The target was bacteriophage lambda head decoration protein D.

Target sequence: MKFTQKEYGSPIEILKFNDFKGEACMVSDSGVTADSNGNKIVKAGTPHPANDATCKGILLHDVDVTYGEAPGTRIFEGSIDNKKLAKNSVTVSAEAKSALPRVTFFD

Starting binder sequence: SMYPKRFNRIARQLLKLMQSEGVSERALAEFVDFYIYLKQVVKKGGKKAAREARRYLVRFAKENQ

Backbone model:
Amino acid sequence: MKFTQKEYGSPIEILKFNDFKGEACMVSDSGVTADSNGNKIVKAGTPHPANDATCKGILLHDVDVTYGEAPGTRIFEGSIDNKKLAKNSVTVSAEAKSALPRVTFFD
Amino acid sequence: SMYPKRFNRIARQLLKLMQSEGVSERALAEFVDFYIYLKQVVKKGGKKAAREARRYLVRFAKENQ
Repeated sequence: MKFTQKEYGSPIEILKFNDFKGEACMVSDSGVTADSNGNKIVKAGTPHPANDATCKGILLHDVDVTYGEAPGTRIFEGSIDNKKLAKNSVTVSAEAKSALPRVTFFD
Repeated sequence: SMYPKRFNRIARQLLKLMQSEGVSERALAEFVDFYIYLKQVVKKGGKKAAREARRYLVRFAKENQ
């Protein structure tokens, strides 16, 4: 089976530039509130595993955790657009940014 | 619909299994990208689409061990 980035790649919601390095992670449903449709969504741009000095990456995509923890991709190298984070109502703490030396946040 | 719930459960189990078997980081990332794509297909499709998506996801996991 052939796969291309375009076949998997919905628009890269939070990136300034499309170059990145990421890794698989498991996204927790702990503390995630259901929306008006009953869906529990962890938004793209959310620091993972936490928004603090333990951060290992930034979620590349929205992750649906309605039915429990679910697979995601966290980037540990790349260029993030702060305006797109704001559209998702995501705030990346100074501590999380310091834990990600290979990630640049652009205004 | 129960189809997204079963699909999500299987994807979670497969990722955990692949991680425990020491599958490469590249293969794990490709699995997650494929899962995210197939989830949109499952969300829009019915029972047949969900069954096919599950089969492809399982095959991907087996072929990348």

All structures and binding outcomes described here were computed, and none was measured.

## Trial 1: position 29

The substitution p.Ala29Met scored far above the starting design and became the reference, the design on which further substitutions were made. In the binder's second helix, Ala29 had only grazed target Ala24. Methionine reached target Gly22, Glu23 and Thr73, and binder Glu25 gained a hydrogen bond to the target's Ala24 backbone. The longer, flexible side chain probably filled space against the target's strands.

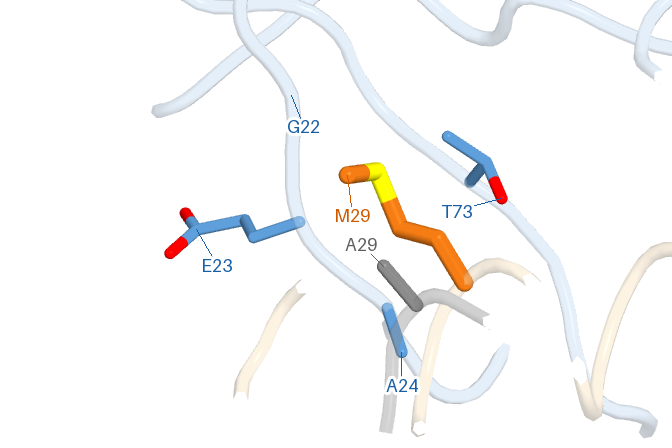
The p.Ala29Met site, with the old side chain gray, the new one orange, and target Gly22, Glu23, Ala24 and Thr73 blue. Dashes in these pictures mark polar contacts in a single prediction; the text follows the consensus of the predictions, so the two can differ.

## Trial 2: position 25

With p.Glu25Ser, predicted affinity was essentially unchanged, and the reference stood. Serine gave up this second-helix position's packing against target Glu23 and its hydrogen bond to target Ala24. It also removed a negative charge beside Glu23, so relief of repulsion may have offset those losses.

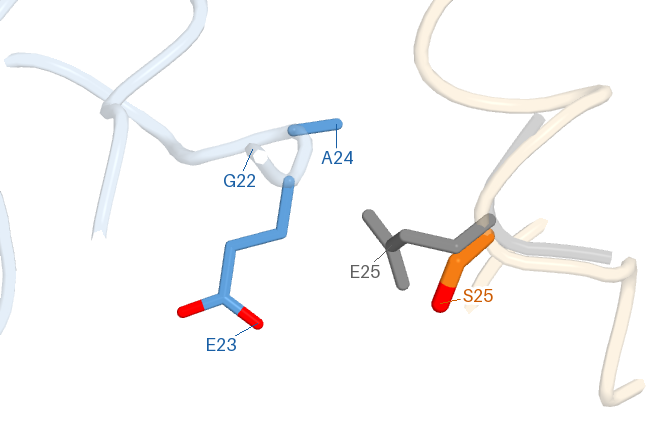
The p.Glu25Ser site beside target Gly22, Glu23 and Ala24.

## Trial 3: positions 34 and 56

Together, p.Phe34Leu and p.Tyr56Glu gave a better predicted binder, and both were carried forward. Leucine in the second helix lost phenylalanine's contact with target Tyr8, while glutamate in the third lay against target Met1 and Phe3, as tyrosine had. Binder Tyr35 gained contact with target Ala70. These changes did not clearly explain the improvement, and neither substitution could be credited alone.

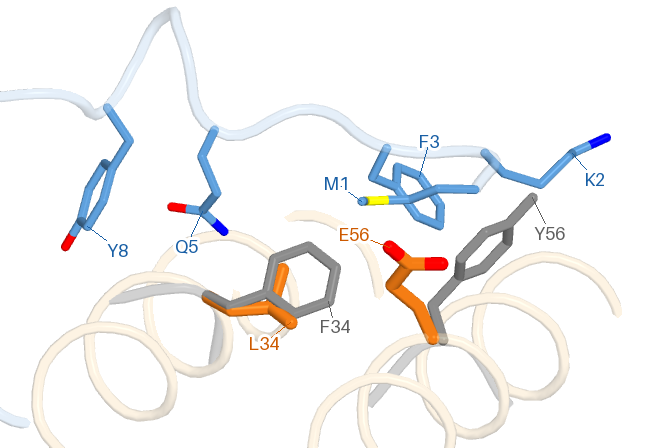
The p.Phe34Leu and p.Tyr56Glu sites with target Met1, Phe3 and Tyr8.

## Trial 4: positions 8 and 56

Combining p.Asn8Arg with p.Glu56Val was expected to reduce affinity. In the first helix, arginine kept asparagine's hydrogen bonds to the backbone of target Tyr67 and Glu69 and added packing. However, binder Arg12 exchanged its own bonds to that backbone for a salt bridge with Glu69, suggesting competition between the arginines. Valine also lost contact with target Met1. Neither substitution was kept.

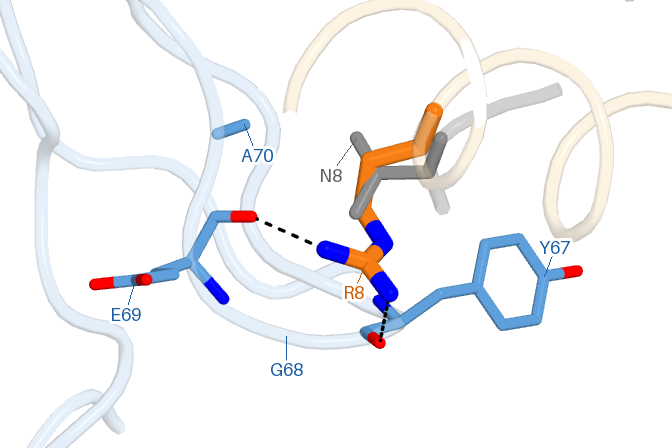
The p.Asn8Arg site with target Tyr67, Gly68, Glu69 and Ala70.

## Trial 5: positions 11 and 52

The pair p.Ala11Arg and p.Glu52Tyr scored far below the reference, and the variant could not be placed reliably on the target. Binder Ala11 in the first helix had lightly touched target Pro71, whereas Glu52 in the third had no consistent contact. Crowding by arginine was a plausible cause, though tyrosine could have contributed.

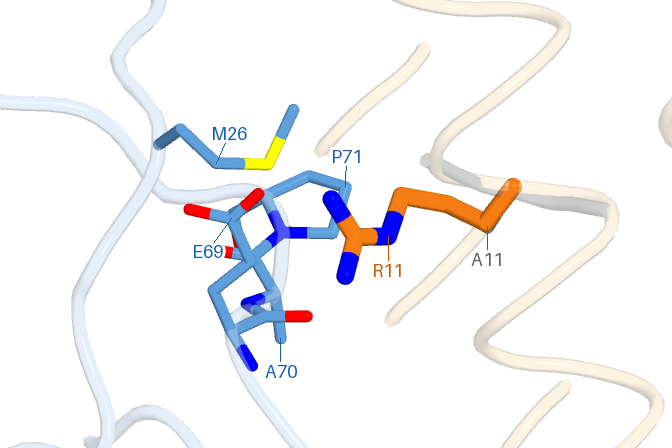
The p.Ala11Arg variant laid onto the earlier design's pose, with target Met26, Glu69, Ala70 and Pro71.

## Trial 6: position 8

On its own, p.Asn8Pro made a poorer predicted binder than the reference. Asparagine had hydrogen bonded to the backbone of target Tyr67 and Glu69; proline, which cannot donate such bonds, merely brushed Tyr67. Losing these anchors probably mattered, and proline may also have distorted the first helix.

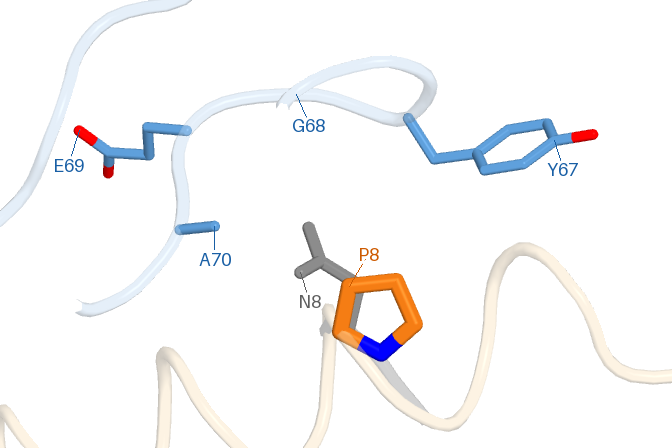
The p.Asn8Pro site beside the target segment from Tyr67 to Ala70.

## Trial 7: positions 12 and 34

Introducing p.Arg12His with p.Leu34Phe was expected to reduce affinity greatly. Histidine still touched target Met26 and hydrogen bonded to target Glu69, but lacked arginine's bonds to the loop backbone, and binder Asn8 lost its hold on target Tyr67. Phenylalanine packed against target Phe3 and Tyr8. Since earlier references had accommodated it, the disrupted loop contacts seemed the likelier cause.

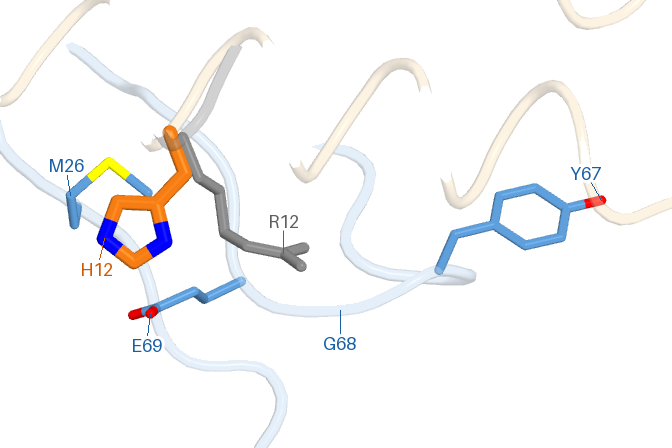
The p.Arg12His site with target Met26, Tyr67, Gly68 and Glu69.

## Trial 8: positions 25 and 33

A variant carrying p.Glu25Arg and p.Asp33Asn scored about level with the reference and was not kept. Arginine replaced the repulsion at target Glu23 with a salt bridge and reached target Phe76. Two helical turns away, asparagine stayed against target Tyr8 but lost aspartate's hydrogen bond to target His61. The effects may have cancelled, or both may have been small.

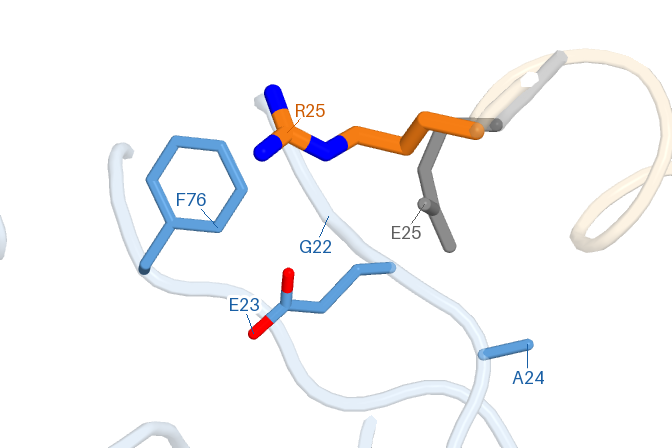
The p.Glu25Arg site with target Glu23, Ala24 and Phe76.

## Trial 9: positions 5 and 28

The substitutions p.Lys5Met and p.Leu28Met left predicted affinity much the same, and the reference was retained. Binder Met5 rested on target Tyr67 as lysine had, and binder Met28, like leucine, only skimmed target Ala24. The lysine's charge therefore appeared dispensable.

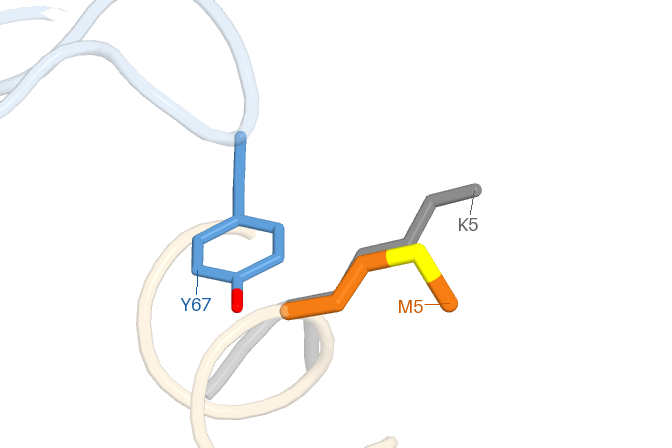
The p.Lys5Met site beside target Tyr67.

## Trial 10: position 32

A far poorer predicted binder resulted from p.Val32Leu, with no dependable bound arrangement. Valine in the second helix had sat against target Pro71 and Gly72. Because glycine has no side chain, a helix can approach it closely, and leucine's extra length probably prevented that fit.

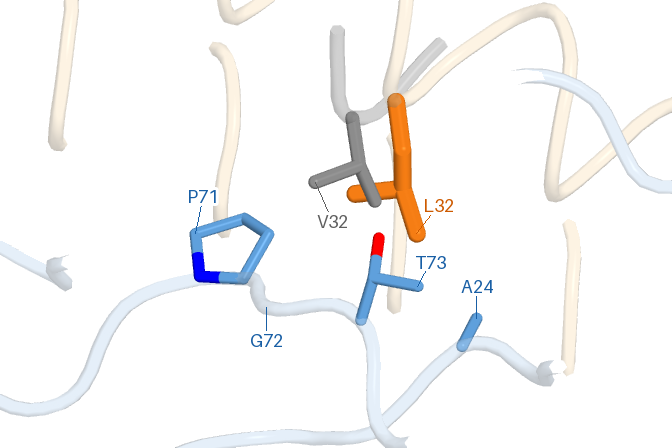
The p.Val32Leu site with target Ala24, Pro71, Gly72 and Thr73.

## Trial 11: positions 43 and 56

Pairing p.Lys43Glu with p.Glu56Val scored on a par with the reference, which stayed in place. In the second helix, glutamate lost lysine's hydrogen bond to target Asn39 and faced target Asp64 with a like charge instead of a salt bridge. Valine again touched only target Phe3. This tolerance suggested that the lost contacts were peripheral, and that p.Asn8Arg had been the main liability in trial 4.

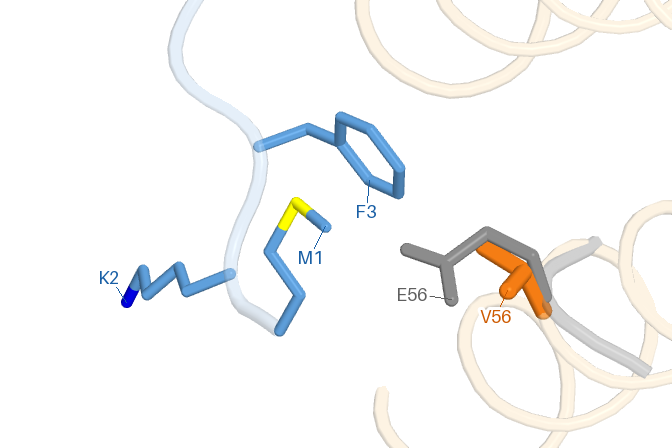
The p.Glu56Val site with target Met1, Lys2 and Phe3.

## Trial 12: positions 36 and 41

With p.Ile36Val and p.Val41Trp, both in the second helix, the design scored below the reference. Shortening isoleucine removed its packing against target His61, while tryptophan traded a faint contact with target Phe3 for one with Met1. Either the gap or the added bulk could have been responsible.

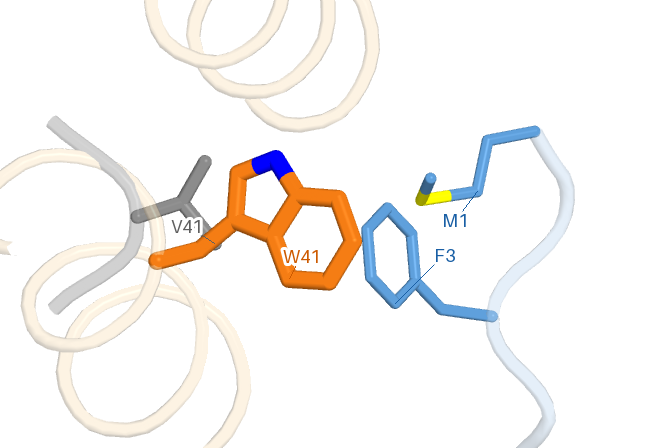
The p.Val41Trp site with target Met1 and Phe3.

## Trial 13: positions 33 and 53

The combination of p.Asp33His and p.Ala53Asn was expected to reduce affinity sharply. Histidine remained against target Tyr8 but hydrogen bonded to target Thr73 instead of His61. Binder position 53, in the third helix, made no lasting target contact before or after, although asparagine, a weaker helix former, might have unsettled the fold.

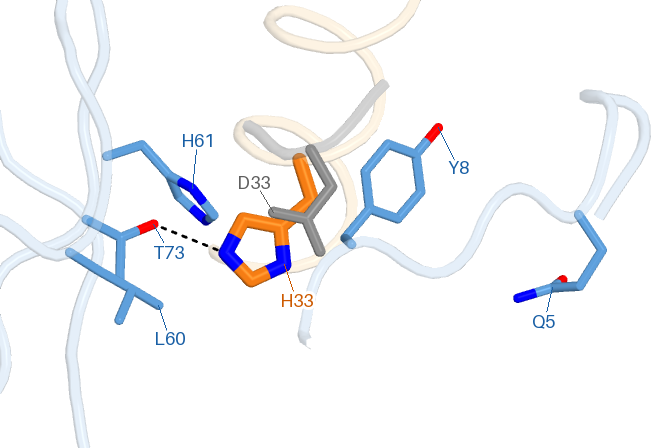
The p.Asp33His site with target Gln5, Tyr8, His61 and Thr73.

## Trial 14: positions 53 and 56

Jointly, p.Ala53Leu and p.Glu56Gln produced a far poorer predicted binder. Glutamine lost contact with target Phe3 and scarcely reached target Met1, while leucine stayed clear of the target. These contacts hardly explained so large a drop. Considered alongside trial 13, it hinted that the binder's fold needed a small residue at position 53.

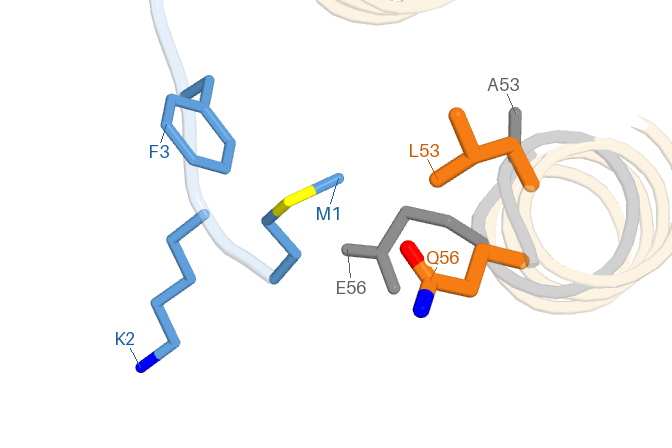
The p.Ala53Leu and p.Glu56Gln sites with target Met1, Lys2 and Phe3.

## Trial 15: positions 11 and 39

The design with p.Ala11Met and p.Lys39Gly scored far below the reference. Methionine lost alanine's light contact with target Pro71, and glycine removed lysine's packing against target Asp64. Binder Asn8 and Asp33 lost packing too. Bulk at position 11 may have displaced the binder, as suspected in trial 5, and glycine may have loosened the second helix.

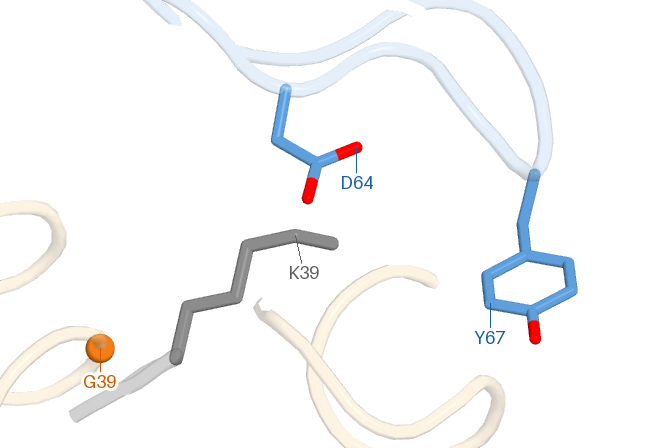
The p.Lys39Gly site with target Asp64 and Tyr67.

## Trial 16: positions 4 and 16

The first-helix substitutions p.Pro4Glu and p.Lys16Arg were expected to enhance affinity, and both were kept. Glutamate preserved proline's packing against target Tyr67 and added a hydrogen bond to it, as did the backbone of binder Ser1. This apparently outweighed a like charge near target Asp64 and the loss of some lysine contacts there. Arginine retained the packing against target Met26 and the salt bridge with target Glu69. The new bonds pointed toward position 4, but neither substitution was tested alone.

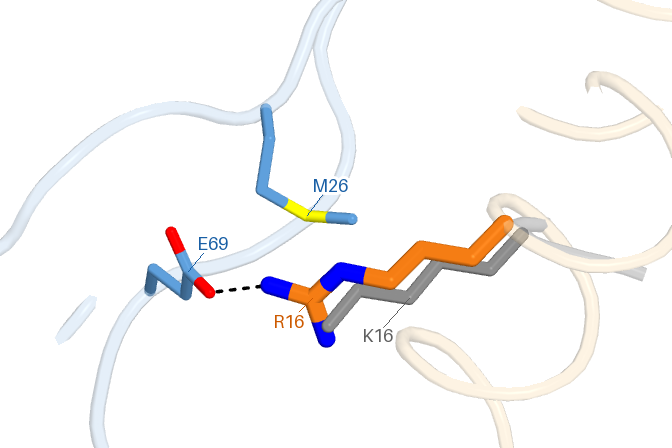
The p.Lys16Arg site with target Met26 and Glu69.

## The resulting design

The best design came from trial 16 and scored far above the start, with a confidently predicted interface. It carried p.Pro4Glu, p.Lys16Arg, p.Ala29Met, p.Phe34Leu and p.Tyr56Glu.

Final sequence: SMYEKRFNRIARQLLRLMQSEGVSERALMEFVDLYIYLKQVVKKGGKKAAREARRELVRFAKENQ

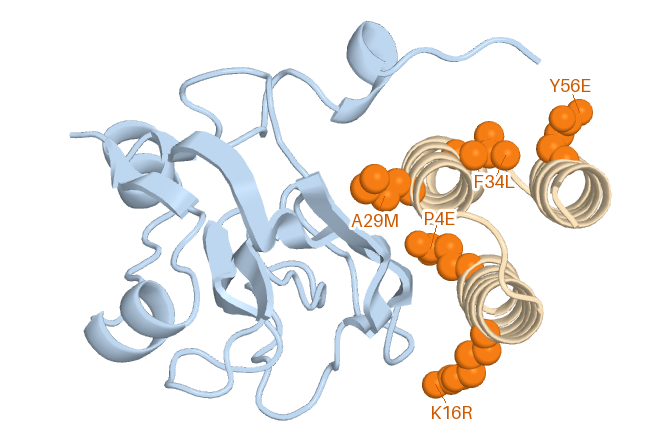
The final complex, with the target pale blue, the binder pale orange, and side chains differing from the start as orange spheres.

The predictions favored a first helix that gripped the target loop at Tyr67 and Glu69. Binder Asn8 and Arg12 donated hydrogen bonds to its backbone, supported by glutamate at position 4 and a positive charge at 16. Against the target's strands, they favored nonpolar side chains of matched size: a long methionine at binder position 29, the only gain traced to a single substitution, a compact valine at 32, and probably alanine at 11. Binder Leu15 and Tyr35 also packed there but were never varied, and Asp33 and Ile36 met target His61.

Binder positions 5, 25, 28 and 43 tolerated the replacements tried. The predictions argued against proline at 8 and leucine at 32. With less certainty, because the substitutions came in pairs, they also disfavored bulk at 8, 11 or 53, histidine at 12 or 33, and glycine at 39.